Client: My target is the bacterial transcriptional regulator HlyU: MNIELMQQRADHAVVMLKALANERRLFILCYLLSEGEMCVGEMNKKLGLSQSALSQHLAWLRKDNLVETRKEAQTVFYSLKSKEVAEIIKLLDNIYCH

The starting antibody Fv is: VH: QVQLVQSGAEVKKPGSSVKVSCKASGYTTTGRLISWVRQAPGQGLEWIGGIDPKIDFTNYNAKFQGRVTITVDKSTTTAYMELSSLRSEDTAVYFCARRIHHASGGSTIVWGQGTTVTVSS VL: DIQMTQSPSSLSASVGDRVTITCKASQSVSFLLAWYQQKPGKAPKFLIYAADDLQSGVPDRFSGSGSGTDFTLTISSLQPEDFATYFCQQHYGLHRTFGQGTKLEIK

The predicted pose of the binder on its target:
Amino acid sequence: MNIELMQQRADHAVVMLKALANERRLFILCYLLSEGEMCVGEMNKKLGLSQSALSQHLAWLRKDNLVETRKEAQTVFYSLKSKEVAEIIKLLDNIYCH
Amino acid sequence: QVQLVQSGAEVKKPGSSVKVSCKASGYTTTGRLISWVRQAPGQGLEWIGGIDPKIDFTNYNAKFQGRVTITVDKSTTTAYMELSSLRSEDTAVYFCARRIHHASGGSTIVWGQGTTVTVSS
Amino acid sequence: DIQMTQSPSSLSASVGDRVTITCKASQSVSFLLAWYQQKPGKAPKFLIYAADDLQSGVPDRFSGSGSGTDFTLTISSLQPEDFATYFCQQHYGLHRTFGQGTKLEIK
């Protein structure tokens, strides 16, 4: 096992885990995985977050490359970009949602 | 405008495999989530699994214990569900389904017409 | 898995009646509950998303309510085309589950 490669991979894992270590961001990511994609209006309405709180969480997730966007007309849709996040949510679902 | 067209009915022997196709029309790109659901005669709906082909993520109902594989051919916008080691209780109508989000404020679930798979001994 | 239980299993009603169908989850699914209508030999038709979001093209006599574990589909004035089987489905967990169905028949 290459220790330098493990350190690099650990840094990426820590960034991802820090993003997930927030109830609101975890719920956003779960919902995106479950629905495929959501626009900001749907997330705001269904998640009960203030516009500023939602905006901050989405900005964090974009910065960490965990989500991606597409634009259709004047609407921005968010979806998961990270397979690793999807696999972790699947694991958590398996552990906690029996 | 989006339609999902599934492959035709199949009659299979126990122990064989079936591969059902689901082709999207009315759009130029494959969507995100594509789901497969089945309905045995006179029974309710049972979720089989789904795929998000953009992140190469699949999730299966544990009941099918490694017997199912869901894939997408992006070049043909066609999803596939393959079920192996068929048993008589796998006799059902198999549906594909996909949620469509439109910027115009509409969203819906589009269903394929269904594919009857009969497993007889 | 999250078990979904519908009540009643079947009911008979007349055109013009108000009909209520319930769906109970074995654990909280938040607001992530969908309703479908299915007629014999047809694919299910999507009615309601996220407990109360009526889909485009669905008549406004259909409504949904609830959150957590208890959900309701209501048809305010039953029409002849509404006789069908109705299913709830949770979309909270990655392993989707459906209720067993409620068959709505003409009285």

Where do they meet?

Consultant: I use HC and LC for the antibody's heavy and light chains, each numbered sequentially. Both converge on the target stretch from L33 to E37, where a helix runs into a loop. The HC also reaches the strands bearing target E68 and F77 and the helix from K83 to K90, while the LC meets target Y31 and K46. All the structures are models, and every effect on binding is an estimate that no experiment has tested.

Client: The first trial is LC H91→Y, in CDR-L3. What happens?

Consultant: Predicted affinity rises, and the edit enters the working design. Histidine hydrogen-bonds to target E35 and, through its backbone, to S34. Tyrosine keeps those bonds and also packs against both residues, so its larger ring probably fills the space better. Elsewhere, LC S30 engages target Y31, and the HC H101 backbone bonds to target R70.

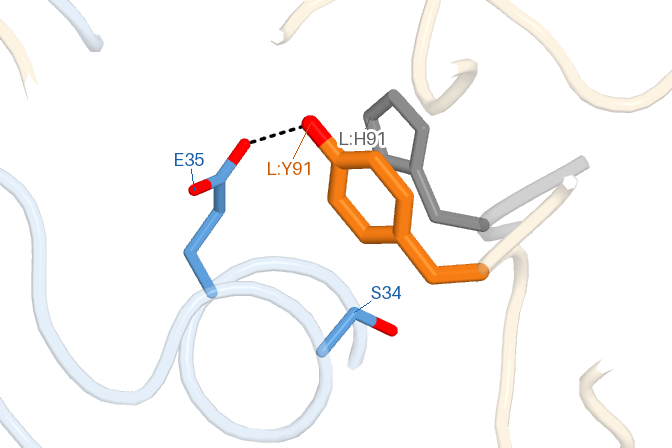
LC H91→Y beside target S34 and E35, with the old side chain gray, the new one orange and target residues blue. Here and below, any dashes link polar atoms that lie close in one sampled model; the text counts only contacts that most of the models share.

Client: What about LC L94→F, in the same loop?

Consultant: It is predicted to be neutral, so leucine stays. Leucine rests against target L33 and K90, and phenylalanine extends that contact to I89 and D93. However, the backbone hydrogen bond from HC T58 to target K90 disappears, which may offset the extra packing.

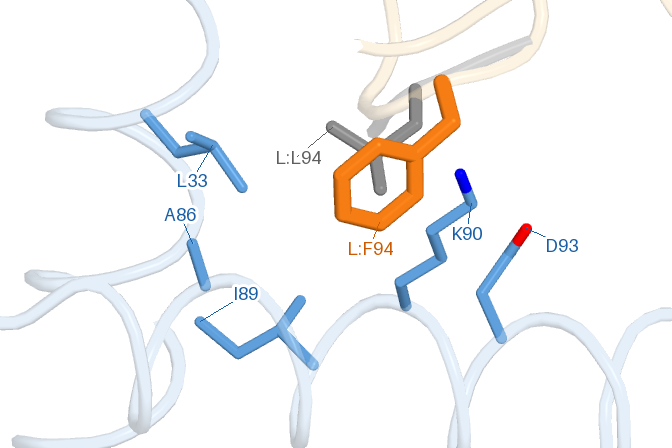
LC L94→F with target L33, A86, I89, K90 and D93.

Client: And its neighbor, LC G93→A?

Consultant: Computed binding holds about level, and glycine is retained. Glycine only grazes target D93, and the added methyl group merely brushes C97 as well. Packing shifts elsewhere, with HC R99 replacing LC L32 against target E35, for example, but brings no apparent net gain.

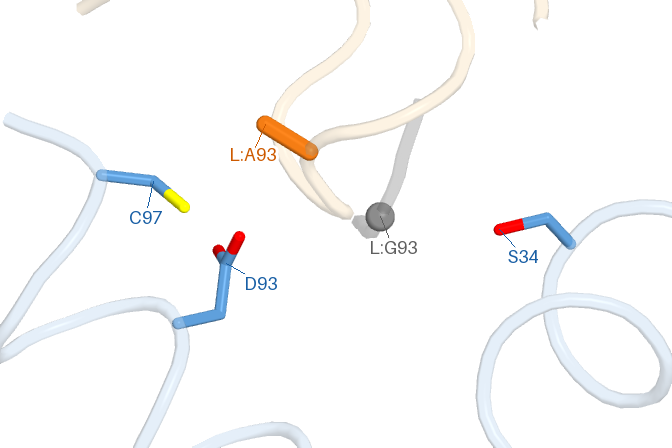
LC G93→A near target S34, D93 and C97.

Client: How does HC F57→W fare in CDR-H2?

Consultant: Predicted affinity falls, so phenylalanine stays. It lies against target L33, A86, E87 and K90. Tryptophan keeps these, reaches K83 and hydrogen-bonds to E87, while HC T58 loses its backbone bond to target K90. The bulkier ring may fit awkwardly, but the contacts alone don't explain the drop, since the same bond is lost with LC L94→F.

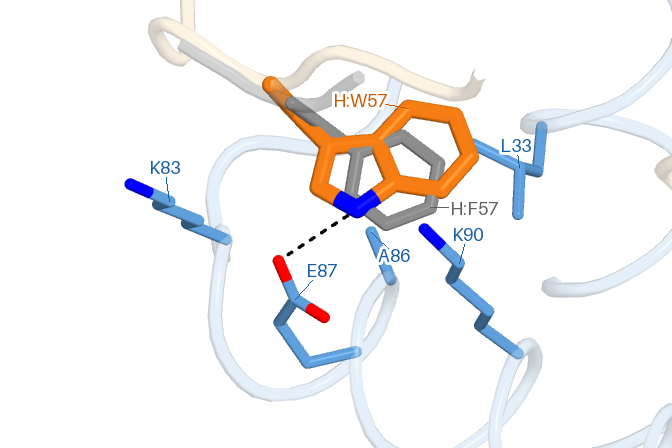
HC F57→W among target L33, K83, A86, E87 and K90.

Client: What does LC Q27→L do in CDR-L1?

Consultant: Predicted affinity is essentially unchanged, and the edit is left out. Glutamine skims target C97, whereas leucine finds no lasting partner, and LC F31 slips off target L47. This position seems peripheral.

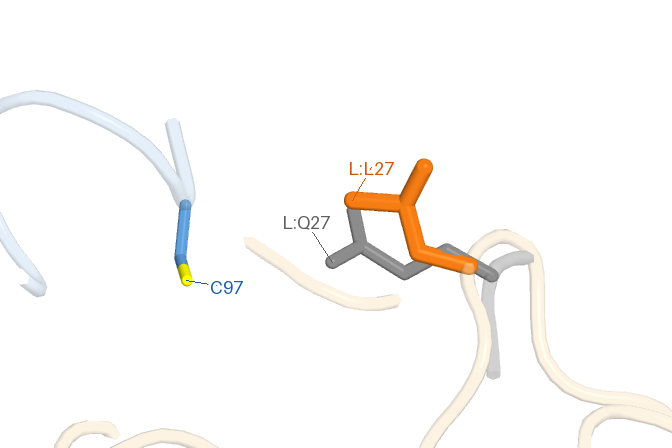
LC Q27→L with target C97.

Client: Back in CDR-L3, what comes of LC H95→P?

Consultant: Computed binding goes down, so histidine remains. It has only faint contact with target D93 and N94, and proline has none that persists. HC N59 gains packing against target K90, but LC L94 leaves target L33, HC R32 leaves target G36, and HC T58 loses its bond to K90. Proline restricts the backbone and lacks an amide hydrogen, so it may reshape the loop and disturb its neighbors.

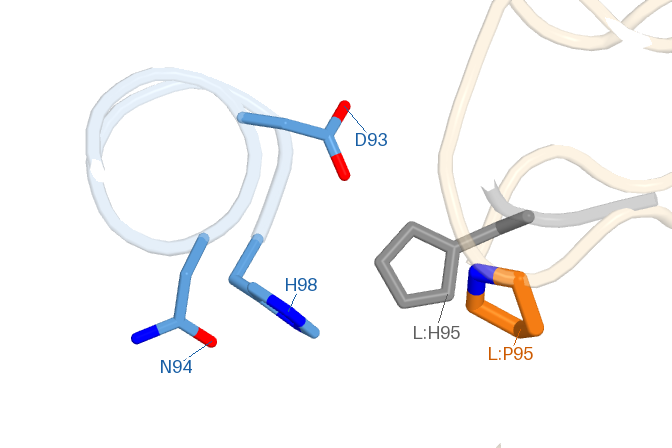
LC H95→P near target D93, N94 and H98.

Client: What is the outcome for HC H102→S, in CDR-H3?

Consultant: It is predicted to be beneficial and joins LC Y91 in the working design. Histidine hardly meets target F77, and serine only brushes E72 and F77. The clearer change is next door: HC A103 moves its backbone hydrogen bond from target T75 to E72 and now packs against T75. A smaller side chain plausibly lets the loop settle better against these strands.

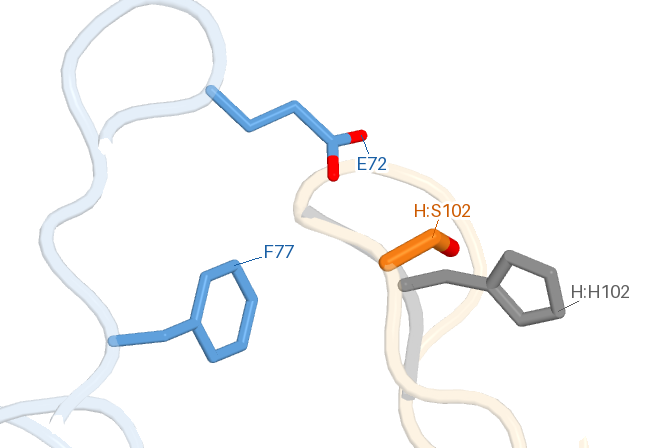
HC H102→S beside target E72 and F77.

Client: And LC D52→N, in CDR-L2?

Consultant: Computed binding stays much the same, and aspartate is kept. Its salt bridge to target K46 becomes a hydrogen bond with asparagine. A neutral polar partner appears to suffice at this position.

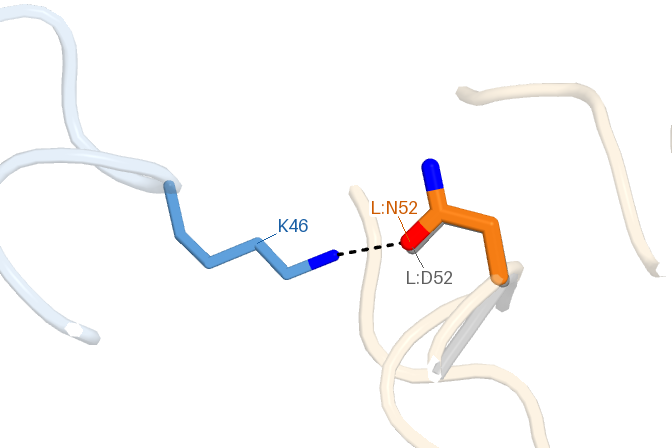
LC D52→N with target K46.

Client: How does the trial of HC H101→Y in CDR-H3 turn out?

Consultant: The edit is predicted to be deleterious and is dropped. Histidine hydrogen-bonds to the backbones of target E35 and E37, packs against both and F77, and bonds through its own backbone to R70. Tyrosine keeps the E35 bond and lies against G36 and E37, but gives up the rest. HC A103 also loses its bond to target E72. Histidine's compact ring, able to both donate and accept through its nitrogens, probably matches a geometry that tyrosine cannot.

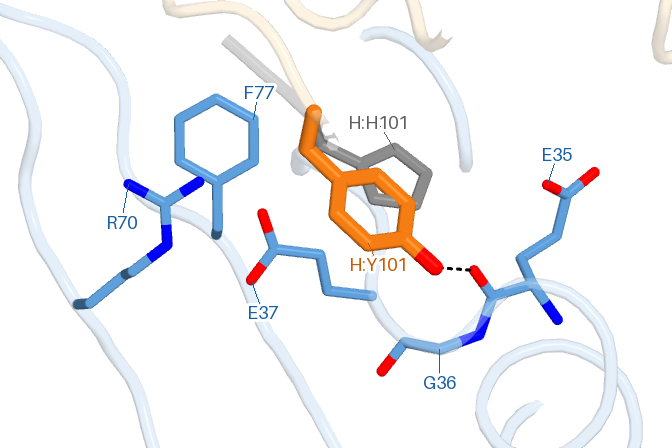
HC H101→Y with target E35, G36, E37, R70 and F77.

Client: What about LC S30→V, in CDR-L1?

Consultant: Predicted affinity hardly moves, so serine stays. Serine packs against and hydrogen-bonds to target Y31, while valine, lacking the hydroxyl, rests on target F27 instead. LC F31 also gains F27, but LC L32 loses target S34 and E35. It looks like an even trade.

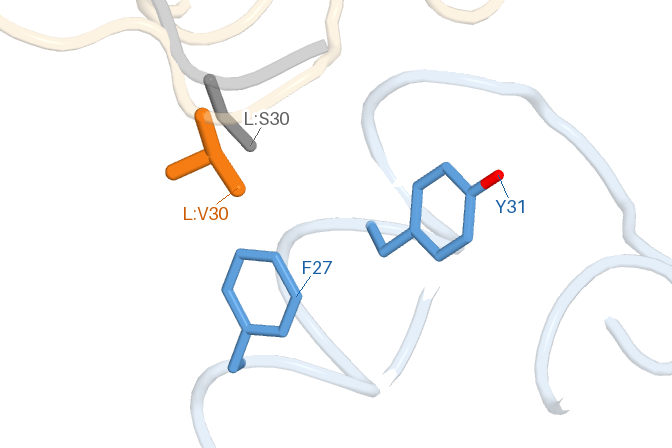
LC S30→V beside target F27 and Y31.

Client: What does LC G93→S do in CDR-L3?

Consultant: It is predicted to be neutral and isn't adopted. Glycine has no stable target contact in the working design. Serine hydrogen-bonds to target D93, as does the LC L94 backbone, while LC L32 loses packing against target S34. The new bonds may only repay the cost of displacing water.

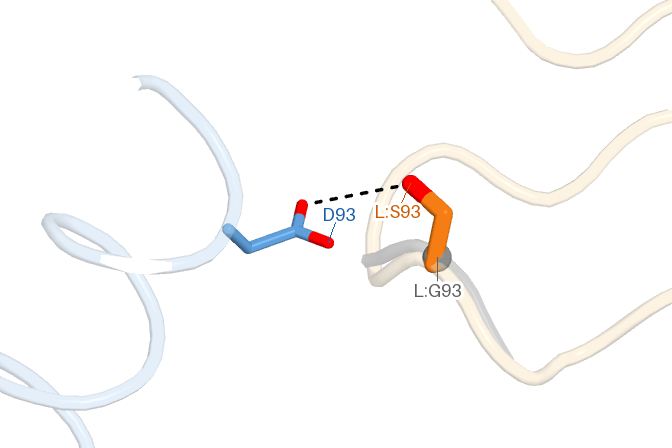
LC G93→S with target D93.

Client: And HC H101→A, in CDR-H3?

Consultant: Predicted affinity falls, and histidine keeps its place. Of its network with target E35, E37, R70 and F77, alanine retains only packing against E37, and HC A103 lets go of target E72. With both a larger and a smaller replacement faring worse, histidine's particular shape and hydrogen bonding seem to matter.

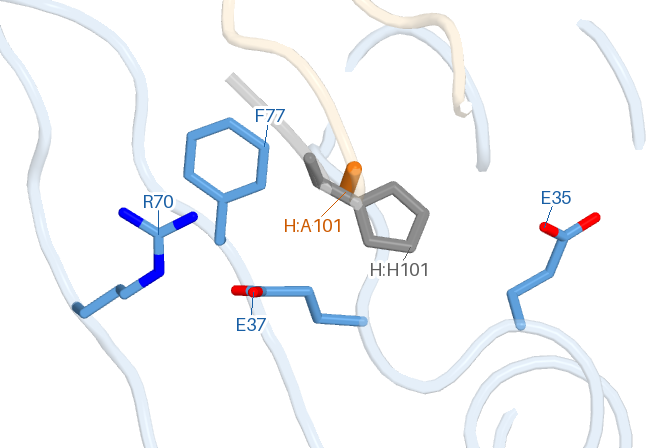
HC H101→A with target E35, E37, R70 and F77.

Client: In CDR-H1, what follows from HC L33→Y?

Consultant: Computed binding goes down, so the edit is discarded. Leucine sits against target E35 and G36, whereas tyrosine makes no sustained contact. New contacts from HC R99 to target E35 and LC L94 to target D93 evidently don't compensate. The long, rigid ring probably cannot fit where the target backbone comes so close.

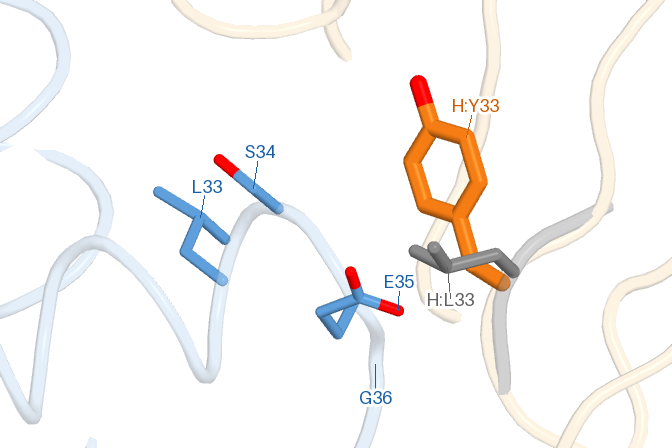
HC L33→Y near target L33, S34, E35 and G36.

Client: How about LC Y49→N, in the framework?

Consultant: There is no clear change in predicted affinity, and tyrosine stays. In the working design it only skims target E42. Asparagine hydrogen-bonds to target E35, and HC R99 gains packing there, but HC R32 comes off target G36. These shifts may cancel.

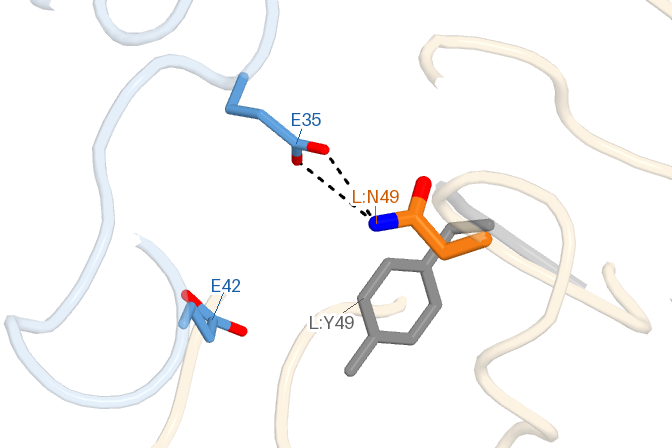
LC Y49→N with target E35 and E42.

Client: What happens with HC S102→K, in CDR-H3?

Consultant: It is predicted to be deleterious, so serine is retained. Serine lightly touches target E72 and F77; lysine only grazes F77 and forms no salt bridge with E72. Farther off, LC S30 loses packing against target Y31 and LC L94 gains it against target D93. Serine outdoes both histidine and lysine, suggesting that small size suits this spot.

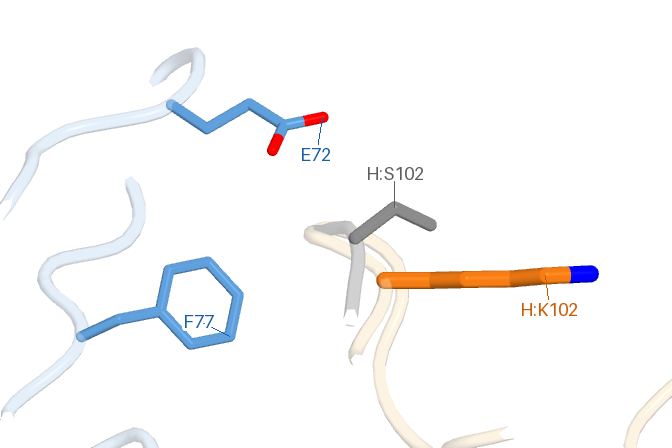
HC S102→K beside target E72 and F77.

Client: Which design comes out best overall?

Consultant: The one carrying LC H91→Y + HC H102→S. Its predicted affinity is far above that of the start, and its interface is modeled with confidence.

Its sequence is: VH: QVQLVQSGAEVKKPGSSVKVSCKASGYTTTGRLISWVRQAPGQGLEWIGGIDPKIDFTNYNAKFQGRVTITVDKSTTTAYMELSSLRSEDTAVYFCARRIHSASGGSTIVWGQGTTVTVSS VL: DIQMTQSPSSLSASVGDRVTITCKASQSVSFLLAWYQQKPGKAPKFLIYAADDLQSGVPDRFSGSGSGTDFTLTISSLQPEDFATYFCQQYYGLHRTFGQGTKLEIK

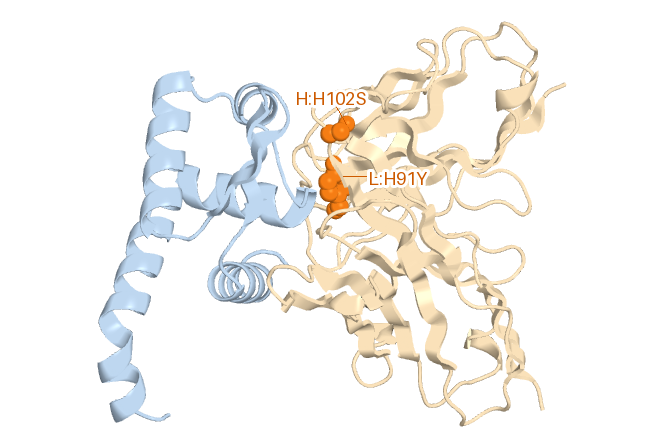
The whole final complex, with the target pale blue, the binder pale orange and the side chains from LC H91→Y + HC H102→S as orange spheres.

Client: So what does this target want from a binder?

Consultant: The predictions favor a close fit around target S34 to E37: tyrosine at LC 91 for packing and hydrogen bonding, histidine at HC 101 to engage the target backbone, and leucine at HC 33. A small residue at HC 102 appears to help HC A103 meet target E72 and T75.

Around that center, the models place hydrophobic HC F57 and LC L94 against target L33 and K90. Basic HC R32 and K54 pair with target E68, and acidic LC D52 and D53 with target K46, although asparagine serves about as well at LC 52.

The predictions disfavor bulkier aromatics at HC 33 and 57, tyrosine or alanine at HC 101, large side chains at HC 102, and proline at LC 95. Extra contacts around target D93 bring no computed gain, so the fit at the center appears to matter more than added reach at the edge.